How do you cover an oily patch of protein when charged groups lie all around it? Burying hydrocarbon is rewarding, but stripping water from a charge is costly unless something takes the water's place. That was the problem posed by our target, a DUF721 domain-containing protein from Gemmatimonadota. All the structures and binding effects here were computed, and none was measured in a laboratory.

The target sequence was: MLSGVLEDAGVLRQFERLGVLEAWPELVGERVADVTHARSVEDTTLVVEVRSSAWLMELDMMKGDFLQRVNQHAPETPMDRIVFVLAETE

The starting design, a minibinder of 87 residues, was: SSFRGEVSRFLRAIREALRAVEDDPELRREALRVILRVLKKHLPTIRAVLEGRPLNTPAARKAKREARRDVRRAIRLLERLIERAEQ

Computed backbone of the complex, before any changes:
Amino acid sequence: MLSGVLEDAGVLRQFERLGVLEAWPELVGERVADVTHARSVEDTTLVVEVRSSAWLMELDMMKGDFLQRVNQHAPETPMDRIVFVLAETE
Amino acid sequence: SSFRGEVSRFLRAIREALRAVEDDPELRREALRVILRVLKKHLPTIRAVLEGRPLNTPAARKAKREARRDVRRAIRLLERLIERAEQ
Repeated sequence: MLSGVLEDAGVLRQFERLGVLEAWPELVGERVADVTHARSVEDTTLVVEVRSSAWLMELDMMKGDFLQRVNQHAPETPMDRIVFVLAETE
Repeated sequence: SSFRGEVSRFLRAIREALRAVEDDPELRREALRVILRVLKKHLPTIRAVLEGRPLNTPAARKAKREARRDVRRAIRLLERLIERAEQ
């Protein structure tokens, strides 16, 4: 009984975190969404891949604004930071 | 429509349904049962799609088909619950 309640809470928490990944394009707007991909949530860090190194400096300057928007969207699962990583090309 | 698009619809239907049934304990329990059944079974597949991981092995394709079917059914059930809550 108790383990079922904890499992349900854990599943709902993961759902809320997945919602951040799904919402990323709407939160940052079309221009940023075109050059980024919200890859994963690792603990309290949102990992975002960036397609072009030309965007890294600008995205880093906007990082605080993006973090605020993410946390307003999912206030029950707040993120501590966003990390931008360059996407591997193939 | 794409499976990622259907997952997005599911996420939105969940939020809308839980808001609609907020003040009705029986409907809220029914909504949660529908939601959790799909999430407990399919969360790894749903997570993979949202994280952009490929689902290209035969086992993964089967899991995707099953998740897609269950997600579509869950969306319809949640929409019906919303309508019942409005009565």

On the target, a helical stretch displayed the hydrophobic V11, L12, F15 and L18 between the acidic D8 and E22, with a strand nearby running from R39 to E42. The binder met this site with two helices. Its first supplied S8, L11, R12 and I14, and its second supplied L36, L39, K40, L43, R47 and L50. Each trial altered the best design so far, which I'll call the incumbent.

The first trial modeled L11->V together with E51->V, and the pair appeared to impair binding. Binder L11 had rested against the target's F15 and E22, while E51, on the second helix, had only grazed the target's L21, H37, R39 and S40. Valine is short and a poor helix former, which may have mattered at either position. The variant could not be placed reliably on the target, and the blame could not be divided.

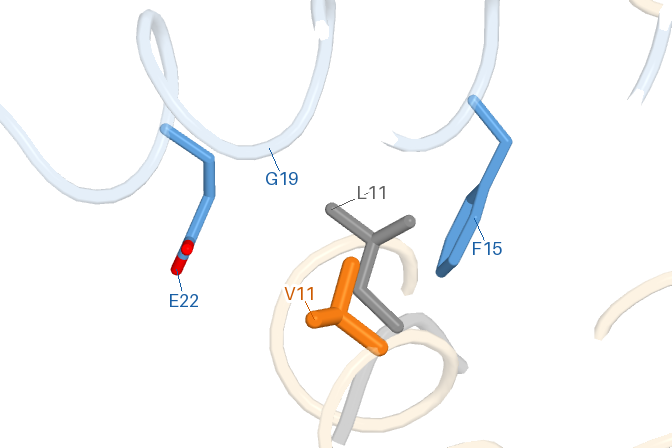
L11->V laid onto the earlier pose near target F15, G19 and E22, with the old side chain in gray, the new one in orange and target residues in blue. Each close-up shows one of several predicted models, with close polar atoms joined by dashes; the text goes by what most predictions agree on, which may be fewer bonds.

Put simply, the next substitution, R12->E, made the binder stick much less tightly in the prediction. The arginine had formed salt bridges with the target's E22 and E26. Reversing its charge presumably turned attraction into repulsion, and no trustworthy pose emerged.

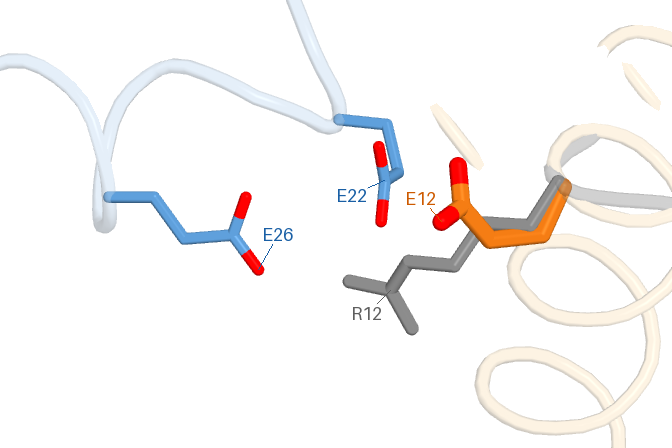
R12->E laid onto the earlier pose near target E22 and E26.

E51->Y, on its own, was computed to be unfavorable for binding. The binder's glutamate had hardly touched the target, and the tyrosine variant's position was uncertain, so the contacts did not explain the loss.

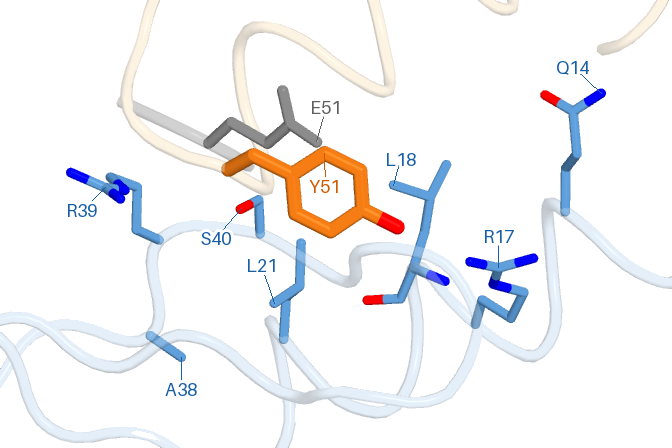
E51->Y laid onto the earlier pose near target L18, L21, R39 and S40.

Seemingly, the L36->H variant's predicted affinity was far lower than the incumbent's. The leucine had lain against the target's D8, V11 and L12. A polar, rigid ring may have fitted that spot poorly, though there was no dependable model of the complex to check.

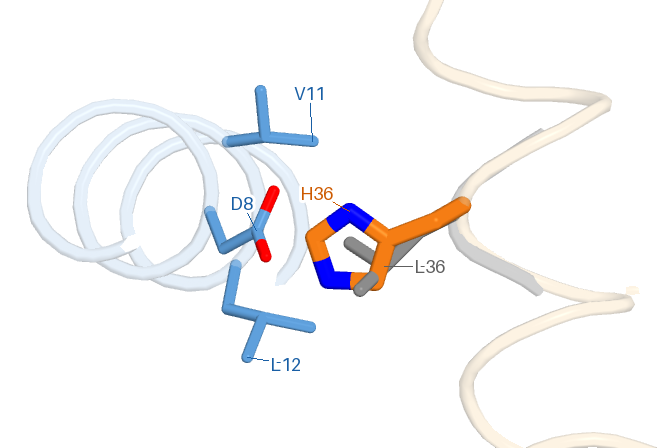
L36->H laid onto the earlier pose near target D8, V11 and L12.

Then L43->F and I46->L were modeled together, and they appeared to enhance binding greatly. Binder L43 had touched the target's Q14 and L18, and the phenylalanine kept both while reaching V11 and F15. Position 46 went from brushing the target's L18 to packing against F15, and the binder's V7 and L50 also closed in on that ring.

There were costs: binder L11 lost touch with target E22, R12 lost its bridge to E26, and L36 left V11. I would infer that fuller burial of the hydrophobic patch outweighed them, although neither substitution could claim the gain alone. This double variant became the incumbent.

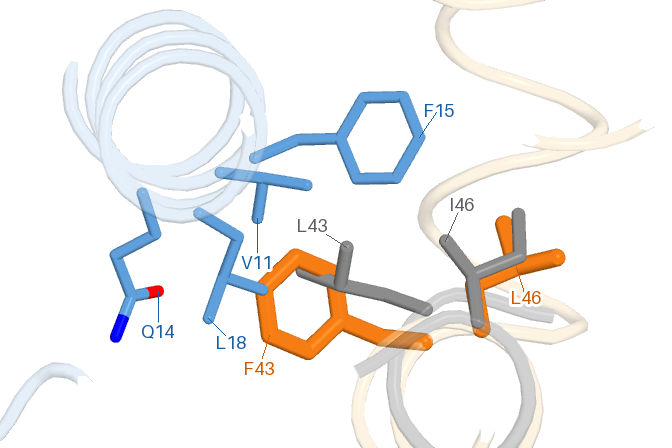
L43->F and I46->L beside target V11, Q14, F15 and L18.

With E51->L, the binder was expected to stick much less tightly. In the new incumbent, the glutamate lay against the target's S40. Leucine is similar in size but cannot hydrogen bond, so perhaps polarity mattered beside the strand. The variant's binding mode remained unresolved.

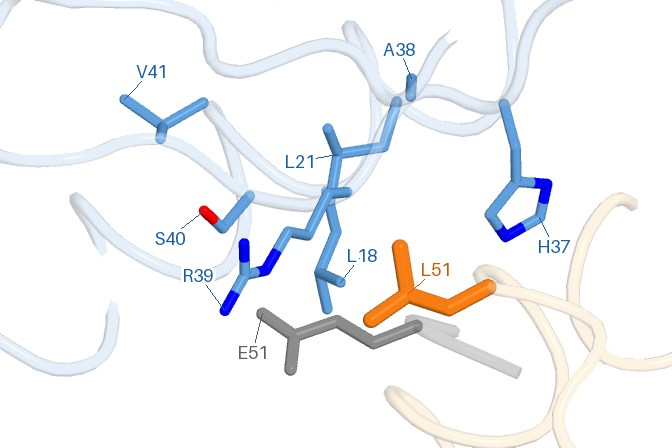
E51->L near target L21, R39, S40 and V41.

F43->S was strongly unfavorable for predicted binding. Where the ring had spanned the target's V11, Q14, F15 and L18, serine reached only F15. Binder V7 and F10 also came away from F15, and S8 lost its hydrogen bond to the target's E22. The large side chain seemed to have been steadying the other helix's contacts too.

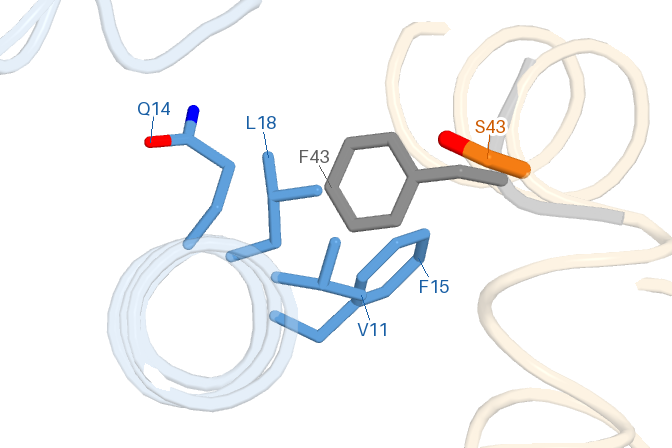
F43->S beside target V11, Q14, F15 and L18.

The F43->P variant's computed affinity was likewise far below the incumbent's. Proline removed the same broad ring, and because it has no backbone NH to donate, it probably disturbed the second helix as well. No convincing complex was found.

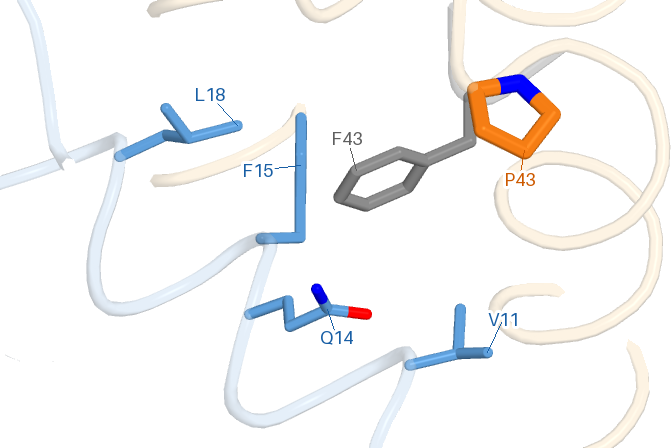
F43->P laid onto the earlier pose near target V11, Q14, F15 and L18.

Modeling L11->G with L18->G suggested severely impaired binding. On the binder's first helix, L11 had packed against the target's F15 and G19, while L18 just brushed the target's L12. Glycines take away packing surface and loosen a helix, and either effect might explain why this variant found no settled pose.

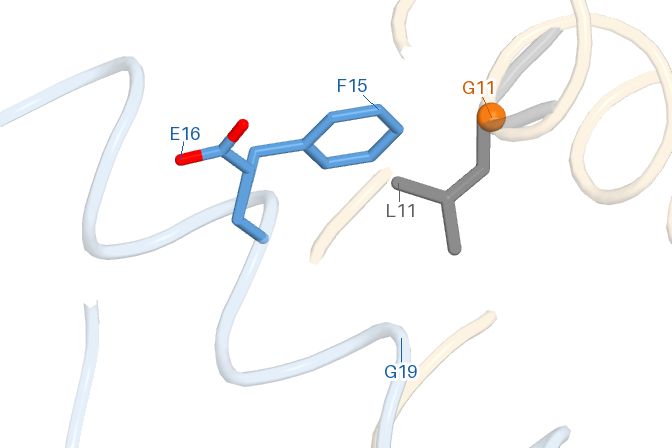
L11->G laid onto the earlier pose near target F15, E16 and G19.

L50->R, put simply, gave a much weaker predicted grip. The leucine had covered the target's F15 and L18, where a charged group would likely pay heavily for shedding water. The variant could not be positioned with confidence.

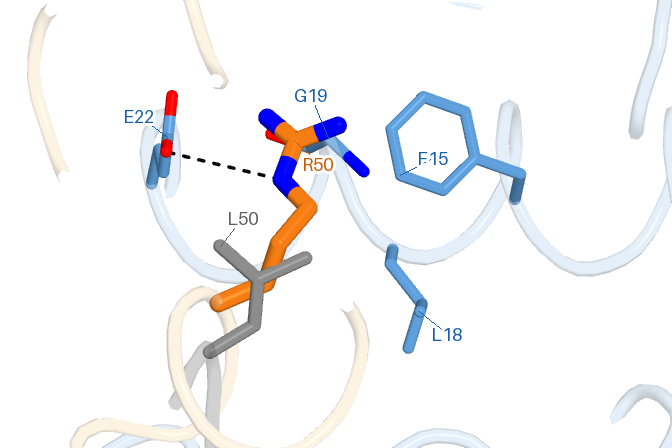
L50->R near target F15, L18, G19 and E22.

L50->K was also computed to be highly unfavorable, again without a reliable pose. The target's E22 lay nearby, yet neither positive side chain had worked. Position 50 apparently needed to be hydrocarbon against F15 and L18.

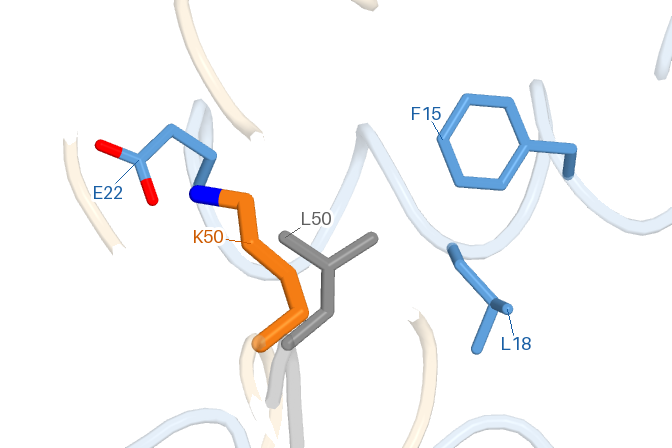
L50->K laid onto the earlier pose near target F15, L18 and E22.

Seemingly, the L39->F variant's modeled affinity was far lower than the incumbent's. Binder L39 had nestled among the target's V11, L12 and F15. Phenylalanine is hydrophobic too, so shape was the likelier problem, but the pose was too uncertain to show it.

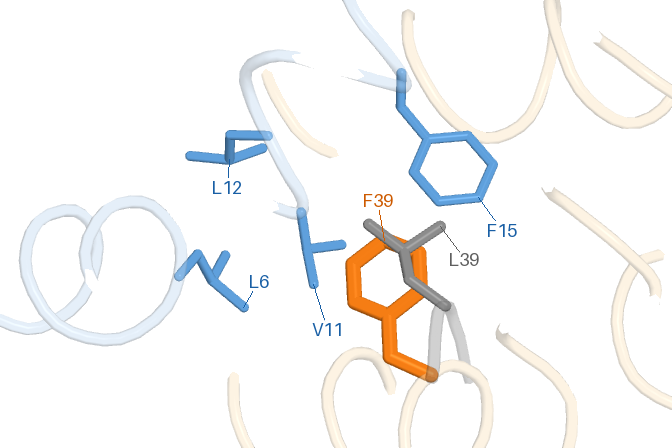
L39->F near target L6, V11, L12 and F15.

When L11->Y and L39->F were modeled together, binding appeared badly impaired. The tyrosine kept the leucine's contacts with target F15 and G19, reached L18 and E22, and hydrogen bonded to F15's backbone. But binder F39 now touched only F15, and the whole binder shifted. Its R15 gained a salt bridge to target E22, and its L36 met V11 and L12, while its V7 and F10 left F15 and its F43 left V11. New contacts evidently did not make up for the disturbed center. Since L39->F had already fared poorly alone, the tyrosine's own effect remained unknown.

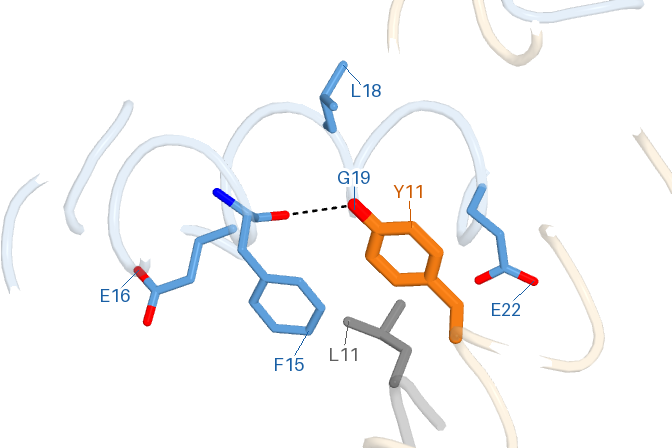
L11->Y beside target F15, L18, G19 and E22.

Next came L11->R, which made the binder stick more tightly in the prediction. Arginine preserved the packing against the target's F15 and G19 and added a salt bridge to E22. Its hydrocarbon stem could plausibly stand in for leucine while its tip reached the acid. Across the interface, binder E51 gained a hydrogen bond to the backbone of target V41. This variant took over as the incumbent.

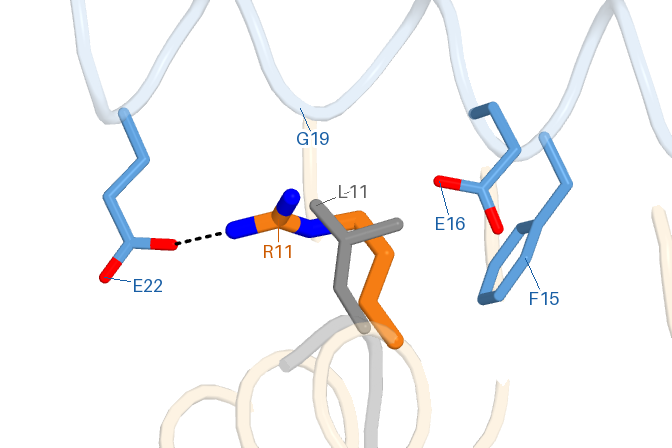
L11->R beside target F15, E16, G19 and E22.

L36->R was roughly neutral for computed binding, so it was not kept. The leucine by now touched only the target's D8, and arginine retained that contact and added a salt bridge. An exposed ion pair may barely repay its lost hydration, and binder K40 already paired with D8. Arginine's flexible stem perhaps explained why it was tolerated where histidine, in an earlier design, had not been.

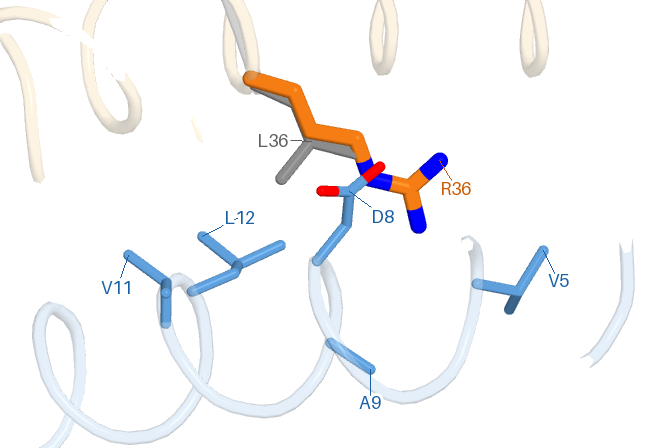
L36->R beside target D8, V11 and L12.

The variant carrying F43->I and R47->F had a far lower predicted affinity than the incumbent. Isoleucine retained only target V11 from the ring's contacts. Binder R47 had packed on target L18, hydrogen bonded to V41's backbone and formed a salt bridge with E42. Its replacement packed against Q14, F15 and L18 but could make neither polar link, and binder E51 lost its bond to V41 too. Moving the ring one turn along the helix thus seemed a poor trade, though the two effects could not be separated.

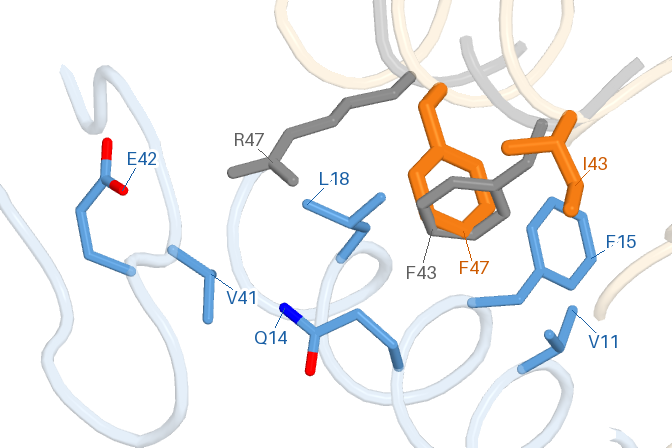
F43->I and R47->F among target V11, Q14, F15, L18, V41 and E42.

What was modeled next was R11->L with F43->L, and it appeared to weaken binding sharply. Binder position 11 kept its packing but gave up the bridge to target E22. Position 43 held the target's Q14 and F15 but lost V11 and L18, and E51's backbone hydrogen bond vanished. Binder L46 was still present, which suggested that it could not sustain the earlier gains by itself.

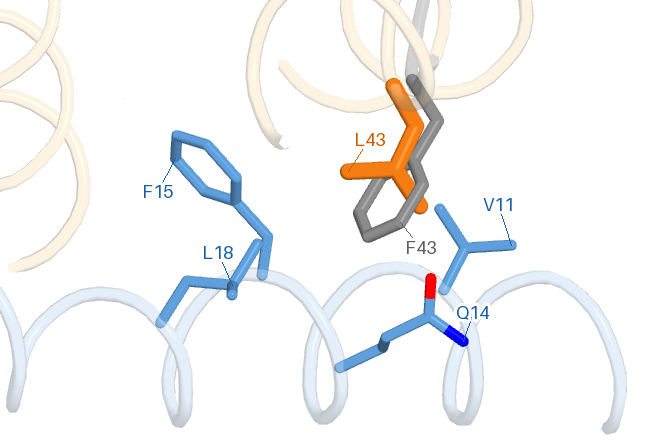
F43->L beside target V11, Q14, F15 and L18.

Put simply, E51->V alone was predicted to loosen the binder's hold greatly. The glutamate had packed against the target's L18, L21 and S40 and hydrogen bonded to V41's backbone, despite lying near the like charge of E42. Valine reached only L21, and binder R47 also lost its bond to V41. E51 may have helped organize this polar corner, which would fit the poor showing of leucine and tyrosine, although that hydrogen bond had not yet formed when they were tried.

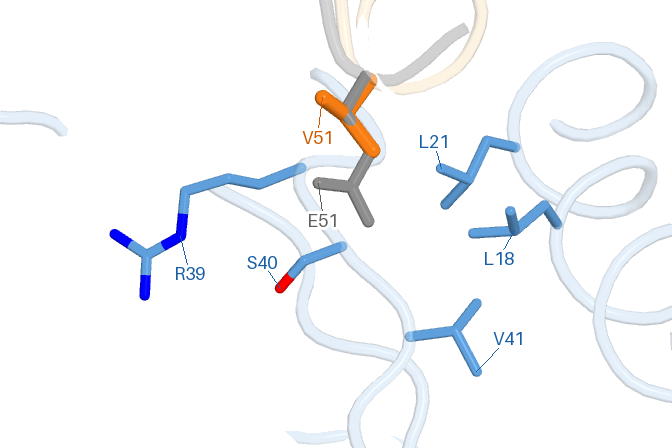
E51->V beside target L18, L21, S40 and V41.

F10->Y with L18->K was computed to be about neutral for binding and was not carried forward. Binder position 10 packed against the target's F15 with either ring. Binder position 18 exchanged a glancing contact with target L12 for a salt bridge to E16. Once again, an added ion pair at the edge came with no clear gain.

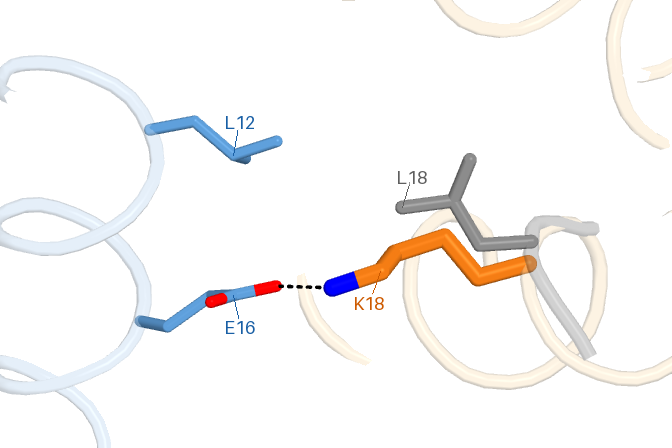
L18->K beside target L12 and E16.

The best design overall therefore carried L11->R, L43->F and I46->L. Its interface was modeled with confidence, and it was predicted to bind far better than the starting design.

Its sequence was: SSFRGEVSRFRRAIREALRAVEDDPELRREALRVILRVLKKHFPTLRAVLEGRPLNTPAARKAKREARRDVRRAIRLLERLIERAEQ

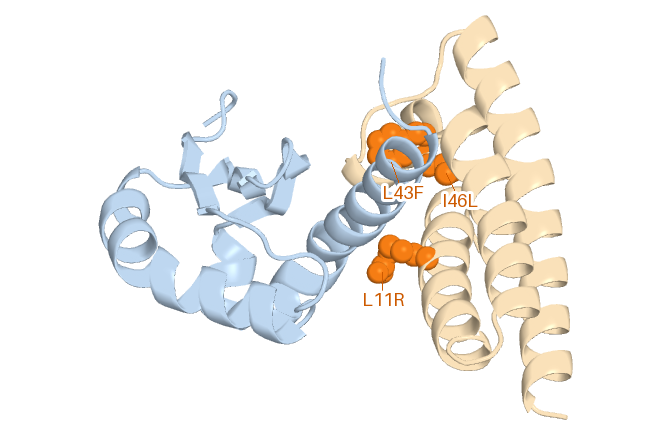
The final complex, with the target in pale blue, the binder in pale orange and the side chains that differ from the start as orange spheres.

So what did this target want? Above all, the predictions favored a close-fitting hydrophobic enclosure around its F15, built from the binder's V7, F10, I14, L39, F43, L46 and L50. They favored a broad aromatic ring at binder position 43 and leucine at 39 and 50. Around that center, they favored long polar side chains: R11 lying over the target's F15 and reaching E22, and R47 and E51 bonding to the strand backbone at V41. Binder S8 and K40 also paired with target E22 and D8, though neither was varied.

The predictions argued against a smaller residue or proline at binder position 43, a ring at 39, a positive charge at 50, an acid at 12, histidine at 36, and valine, leucine or tyrosine at 51. Extra salt bridges on the rim offered little, and the one that came with a predicted gain also preserved the hydrophobic packing beneath it.